# Substitutions in a minibinder against a NIPSNAP domain-containing protein

The target is a NIPSNAP domain-containing protein from Burkholderiales.

Target sequence: MTRRLLEIRTYRLKPGTLEAFHEAMHARAVPMLRARGMDVVSYGRGDHEEESYHLVRAYASREALEAEQSAFYGSTEWREGPRAALVDRIETYLNTLLWASGEAVDSMRALNAPD

Starting minibinder sequence: SKELREELFRVFEVLRVNFVALMKSKQAGDEAGTRKFAAKTLSNLDKLAAVARRLGDEGRRRTILSIIERMKRRVEGGRDAIAEIRSLRGAIDP

Every structure and every effect on binding described here is predicted by computation, not measured.

## D93A

The starting design is the first baseline. What happens when D93, in the binder's C-terminal loop, becomes alanine?

Result: D93A is expected to hurt binding greatly, and the baseline stays. D93 forms a salt bridge with target R83, hydrogen bonds to target W78 and rests against target Y73 and W78, with a backbone hydrogen bond to target R9 as well. The mutant cannot be placed on the target with confidence, probably because a methyl group offers neither the charge nor the hydrogen bonding of a carboxylate.

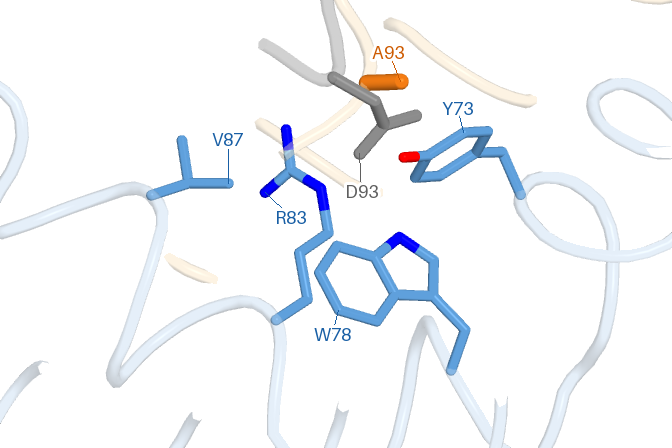
D93A laid onto the baseline pose, with the old side chain gray, the new one orange and target Y73, W78, R83 and V87 blue. These views use one predicted model apiece and draw its polar contacts as dashes; only those that persist from model to model count as bonds in the text.

## F37Y

F37Y adds a hydroxyl to an aromatic ring in binder helix 2. Does it matter?

Result: Predicted binding is about the same, so F37 remains. Neither ring makes steady contact with the target. Elsewhere, binder R60 loses its hydrogen bond to the backbone of target V87, at no evident cost.

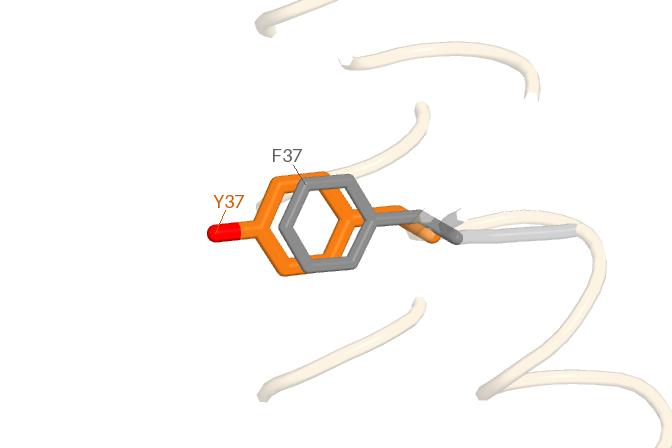
F37Y, with no target residue close enough to draw.

## R89N

How does the binder fare with a short, neutral asparagine in place of R89 in helix 4?

Result: By the model, this mutant is far less likely to bind, and it is set aside. R89 lies against target S70, whereas the N89 mutant has no reliable pose. That modest contact does not by itself explain so large a drop.

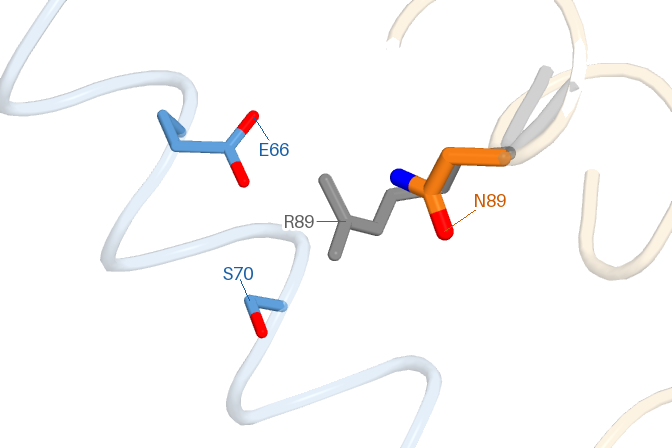
R89N laid onto the baseline pose, beside target E66 and S70.

## R5E

R5E reverses a charge in binder helix 1. What follows?

Result: The mutant is expected to be a stronger binder and becomes the baseline. R5 presses against target R83, putting two positive charges close together. E5 keeps the packing and forms a salt bridge with that arginine, so the gain plausibly comes from turning repulsion into attraction. It comes despite the loss of the hydrogen bond from binder R60 to the backbone of target V87.

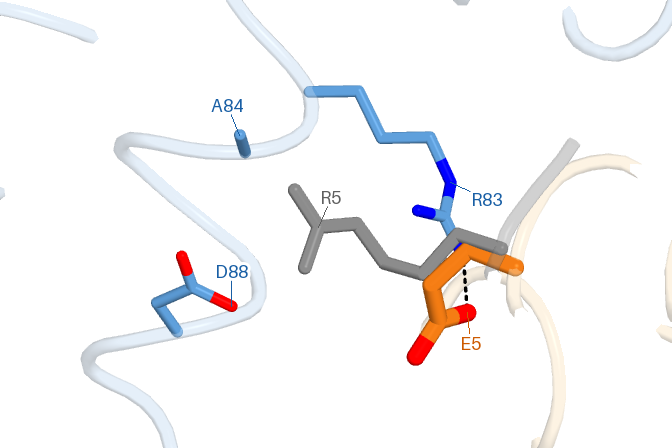
R5E with target R83, A84 and D88.

## R86V

With E5 in place, what does a small, branched valine do in place of R86 in binder helix 4?

Result: The mutant is about as likely to bind as the baseline, by the model, and is not carried forward. R86 sits near the like charge of target R62, while V86 touches the hydrophobic target residues L65 and L97. Binder R16 gains contacts with target E66 and S70, including a salt bridge to E66, but binder R89 loses its own bridge to E66. These gains and losses may offset each other.

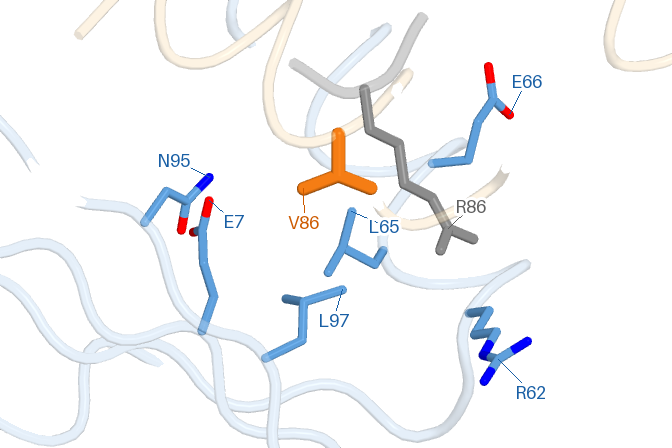
R86V among target E7, R62, L65, E66, N95 and L97.

## R89A

What is the effect of trimming R89, in binder helix 4, to alanine?

Result: R89A is expected to make little difference, and the baseline keeps R89. Here the arginine forms a salt bridge with target E66 and both touches and hydrogen bonds to target S70. Alanine has no lasting contact, while binder D93 gains a salt bridge with target R79. Either that compensates or the arginine's contacts contribute little, which suggests that R89N suffers from something beyond their removal.

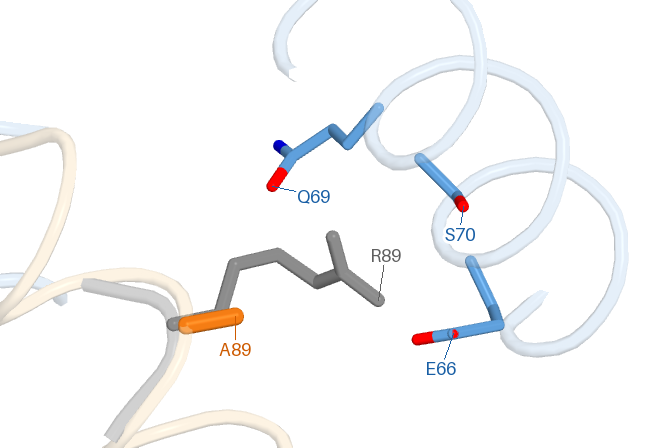
R89A with target E66, Q69 and S70.

## R89F

How does a bulky phenylalanine compare with arginine at the same binder position?

Result: The R89F mutant is expected to be a weaker binder and is dropped. The ring lies against target Q69 and Y73, replacing the polar contacts with target E66 and S70. Since alanine gives up those contacts without a penalty, the likelier problem is how a rigid ring fits here.

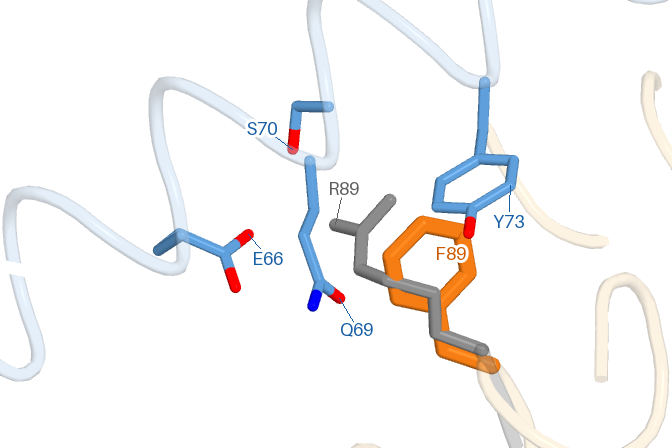
R89F with target E66, Q69, S70 and Y73.

## I82F

I82F exchanges a branched side chain for an aromatic one in binder helix 4. How does predicted binding respond?

Result: The substitution is expected to help greatly, and it joins R5E in the baseline. Neither residue contacts the target steadily in this comparison. Elsewhere, binder F9 and R89 both settle against target Y73, while R89 loses its hydrogen bond to target S70 and binder A91 loses a backbone hydrogen bond with target Y93. The larger ring may change how helix 4 sits, but the contacts leave the size of the gain unexplained.

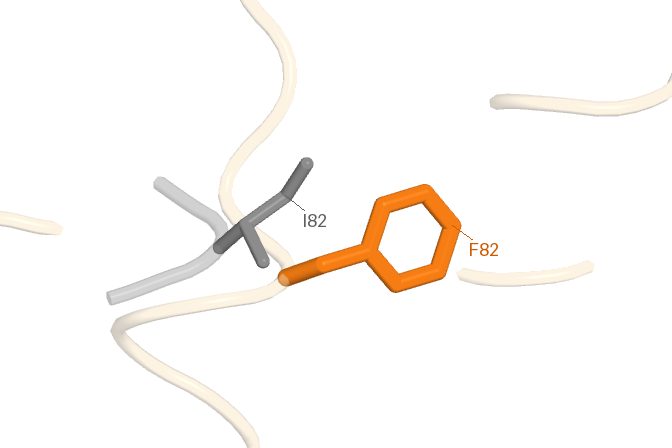
I82F, with no target residue near enough to show.

## R73K

Does exchanging R73 for lysine in binder helix 3 change anything?

Result: Little change in binding is expected, and the baseline stands. The substitution keeps the positive charge, and neither side chain has a steady partner on the target, which fits a neutral outcome.

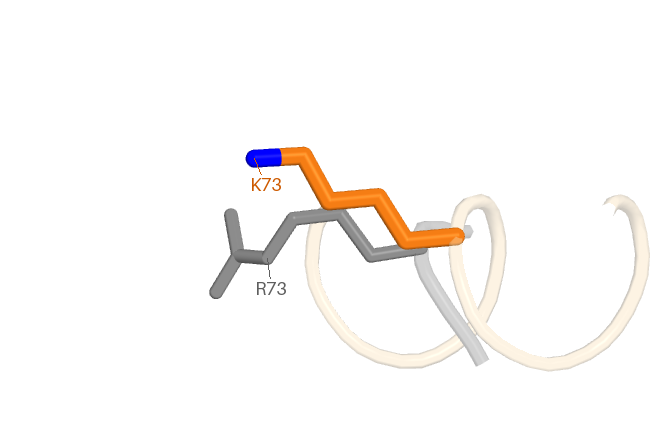
R73K, with no target residue within drawing range.

## E6W

What happens when a large tryptophan replaces E6 in binder helix 1?

Result: The model makes this mutant far less likely to bind, so E6 stays. The glutamate forms a salt bridge with target R79, and with tryptophan no dependable bound arrangement emerges. Lost charge pairing, added bulk or both could be responsible, and this mutant cannot separate them.

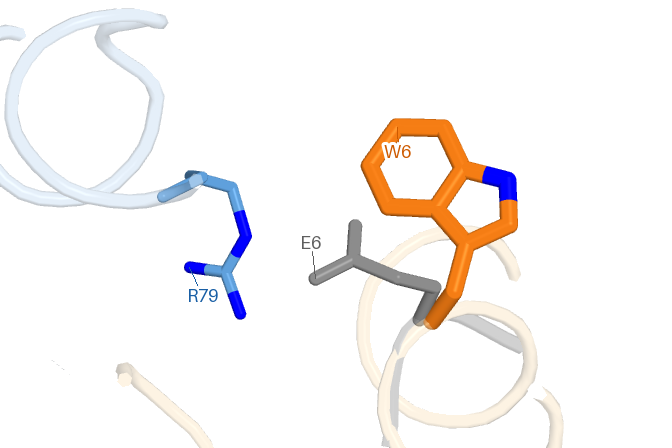
E6W laid onto the baseline pose, beside target R79.

## R86V with F82 present

The baseline now carries F82 as well as E5. What does R86V, a turn further along binder helix 4 from F82, do in this setting?

Result: This time R86V is expected to help, and the mutant becomes the baseline. R86 touches target L65 and L97 but remains close to the positive target R62. Valine keeps the leucine contacts, adds one with target E7 and removes the like charge. Binder R16 gains a salt bridge with target E66 and contact with target S70, and binder V20 also meets E66.

In exchange, binder F9 leaves target Y73, binder R89 loses its bridge to target E66, and binder P94 loses a backbone hydrogen bond with target R9. The two R86V mutants differ only at position 82, so the benefit of valine appears to depend on F82.

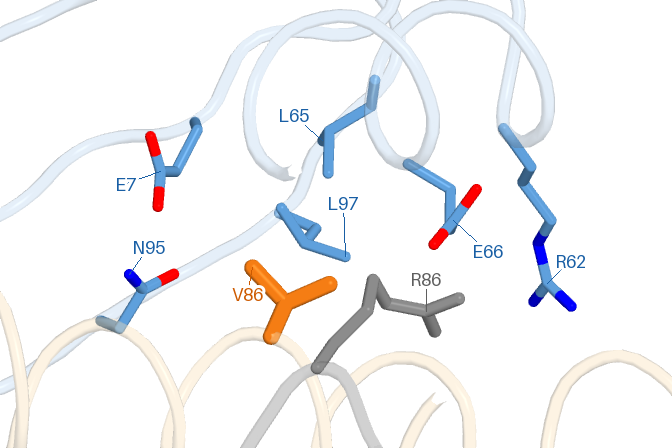
R86V in the F82 background, among target E7, R62, L65, E66, N95 and L97.

## P94Q

The binder ends in a loop at P94. How does a flexible, polar glutamine do there?

Result: P94Q is expected to hurt and is not kept. Proline nestles against target Y11, L86, V87 and I90, a largely hydrophobic patch. Glutamine instead hydrogen bonds to target Y11 and Y73 and leans on target Y73 and W78. Its binder neighbour D93 loses its backbone bond with target R9 and trades its side-chain contacts with W78 for a backbone hydrogen bond. Although binder R89 regains its bridge to target E66, the new polar contacts apparently cannot replace the proline's fit.

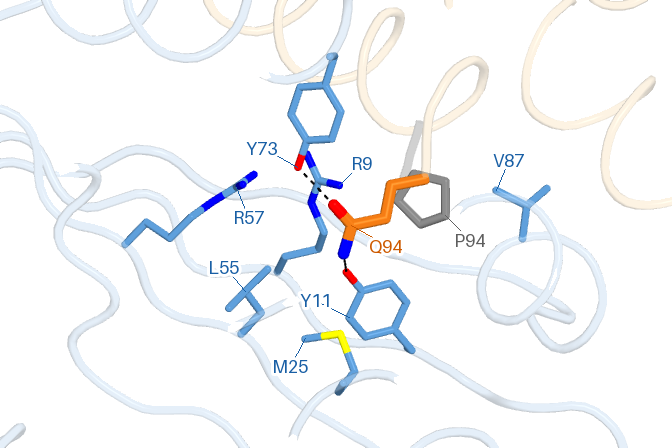
P94Q with target R9, Y11, M25, L55, R57, Y73 and V87.

## I67S

I67S puts a small polar residue in place of a hydrophobic one in binder helix 3. What is the effect?

Result: The mutant is expected to bind about as well as the baseline, which is retained. Position 67 has no stable target contact with either residue. Binder S87 gains a hydrogen bond to target Y93, and binder P94 a backbone bond with target R9. Meanwhile binder E5, D93 and P94 lose packing against target R83, W78 and L86, respectively. These indirect shifts seem to balance out.

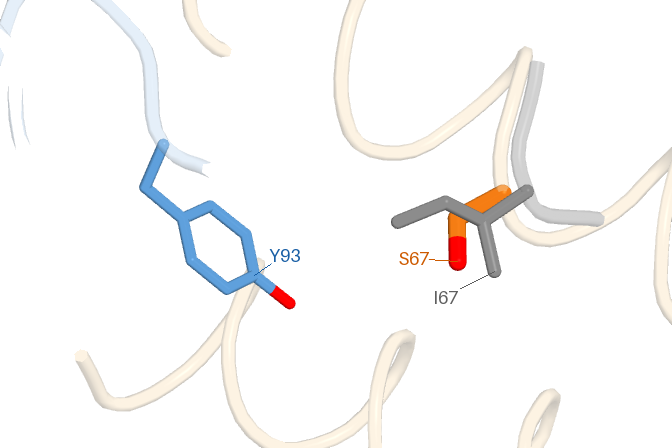
I67S with target Y93.

## V86Y

What comes of enlarging V86, in binder helix 4, to tyrosine?

Result: Weaker binding is expected, so valine stays. V86 fits against target E7, L65 and L97. Tyrosine keeps L65 but otherwise lies on target E66 and Q69, with a backbone hydrogen bond to target N95, and binder D93 loses its packing on target W78. The ring is probably too large for the space that valine occupies.

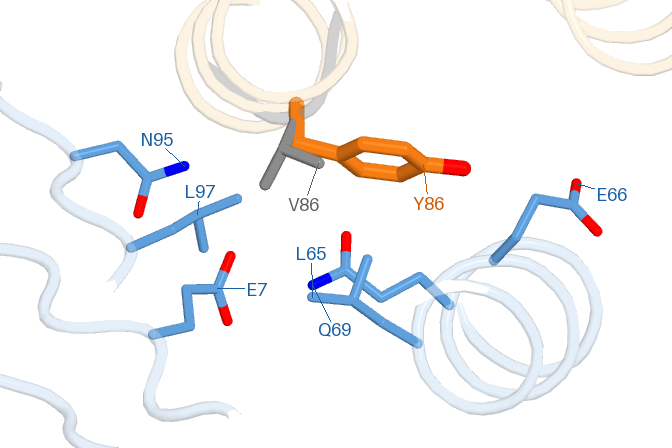
V86Y among target E7, L65, E66, Q69, N95 and L97.

## F82D

How does the binder respond when F82 in helix 4 becomes a short, acidic aspartate?

Result: F82D is expected to hurt severely and is discarded. In the current baseline, F82 does reach the target, resting on R62, L65 and L97. Aspartate loses this packing and brings a negative charge near target E66. Binder E5 and V20 also lose packing against target R83 and E66, respectively, and binder D57 loses its salt bridge with target K14, though binder P94 gains contact with target Y93. Uncovered leucines and charge repulsion probably both contribute.

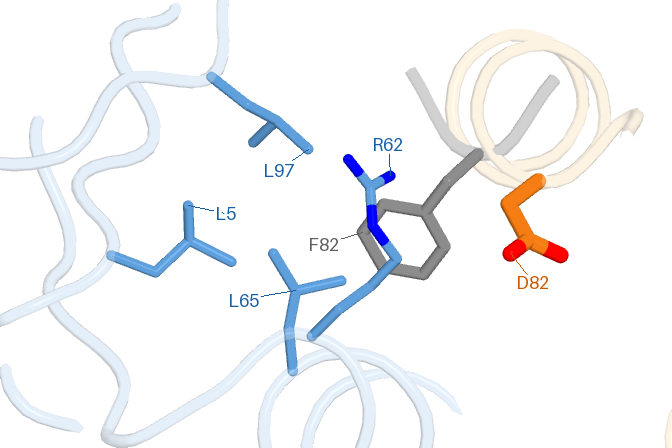
F82D with target L5, R62, L65 and L97.

## E5K

What does lysine do in place of E5 in binder helix 1?

Result: By the model, the mutant is less likely to bind, and E5 is retained. The packing and salt bridge with target R83 disappear, and K5 pairs with target D88 instead. Binder P94 also gains a backbone hydrogen bond with target Y73. Both lysine and arginine fare worse than glutamate here, suggesting that complementing target R83 matters more than simply having a salt bridge.

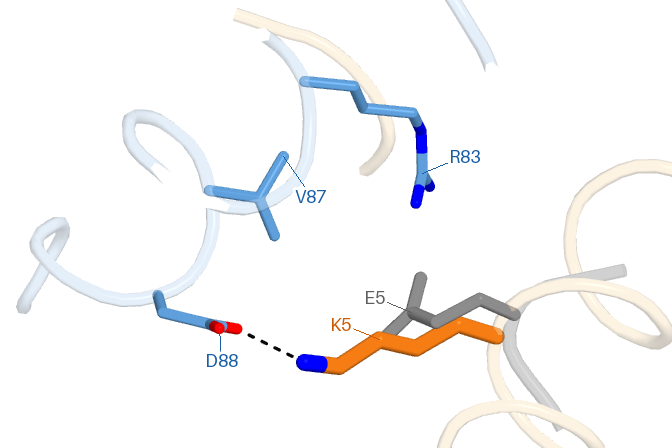
E5K with target R83, V87 and D88.

## M23N

Does a shorter, polar asparagine at M23 in binder helix 1 alter the prediction?

Result: M23N is expected to be roughly neutral, and the baseline is unchanged. Neither methionine nor asparagine engages the target consistently, so the interface probably has little to gain or lose.

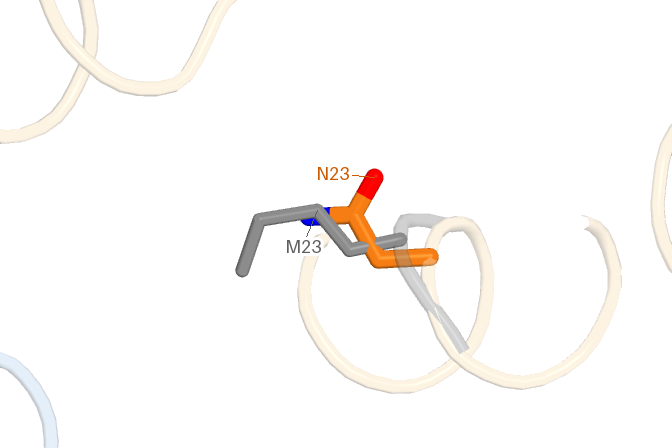
M23N, with no target residue close enough to appear.

## The best design and what the target wants

The best design carries R5E, I82F and R86V. It has a confidently modelled interface and is expected to be a far stronger binder than the start.

Final sequence: SKELEEELFRVFEVLRVNFVALMKSKQAGDEAGTRKFAAKTLSNLDKLAAVARRLGDEGRRRTILSIIERMKRRVEGGRDAFAEIVSLRGAIDP

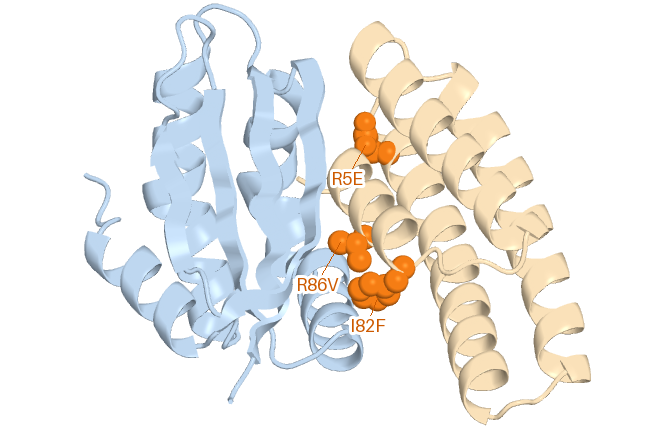
The final complex, with the target pale blue, the binder pale orange and the side chains from R5E, I82F and R86V as orange spheres.

The predictions favor acidic side chains facing target R79 and R83. Binder E5 and D93 both pair with R83, and D93 also engages target R9, Y73 and W78. A positive charge at binder position 5 is disfavored, and alanine at 93 strongly so. Glutamate is much preferred to tryptophan at position 6, although its bridge to target R79 is not a steady feature of the final complex.

Around target L65 and L97, the predictions favor hydrophobic residues of matched size: an aromatic ring at binder position 82 and, alongside it, a compact valine at 86. Aspartate at 82 and tyrosine or arginine at 86 are best avoided. At position 94, proline against target Y11, L86, V87 and I90 is preferred to polar glutamine.

Binder R89 lies along target Q69, S70 and Y73. On the baselines where they are tried, alanine is tolerated there, while phenylalanine and especially asparagine are expected to hurt. Binder F9, R16, V20, D57 and D80 are among the other contacts, but no substitution tests their importance. The substitutions at binder positions 23, 37, 67 and 73, which lack steady target contacts, leave predicted binding about where it is.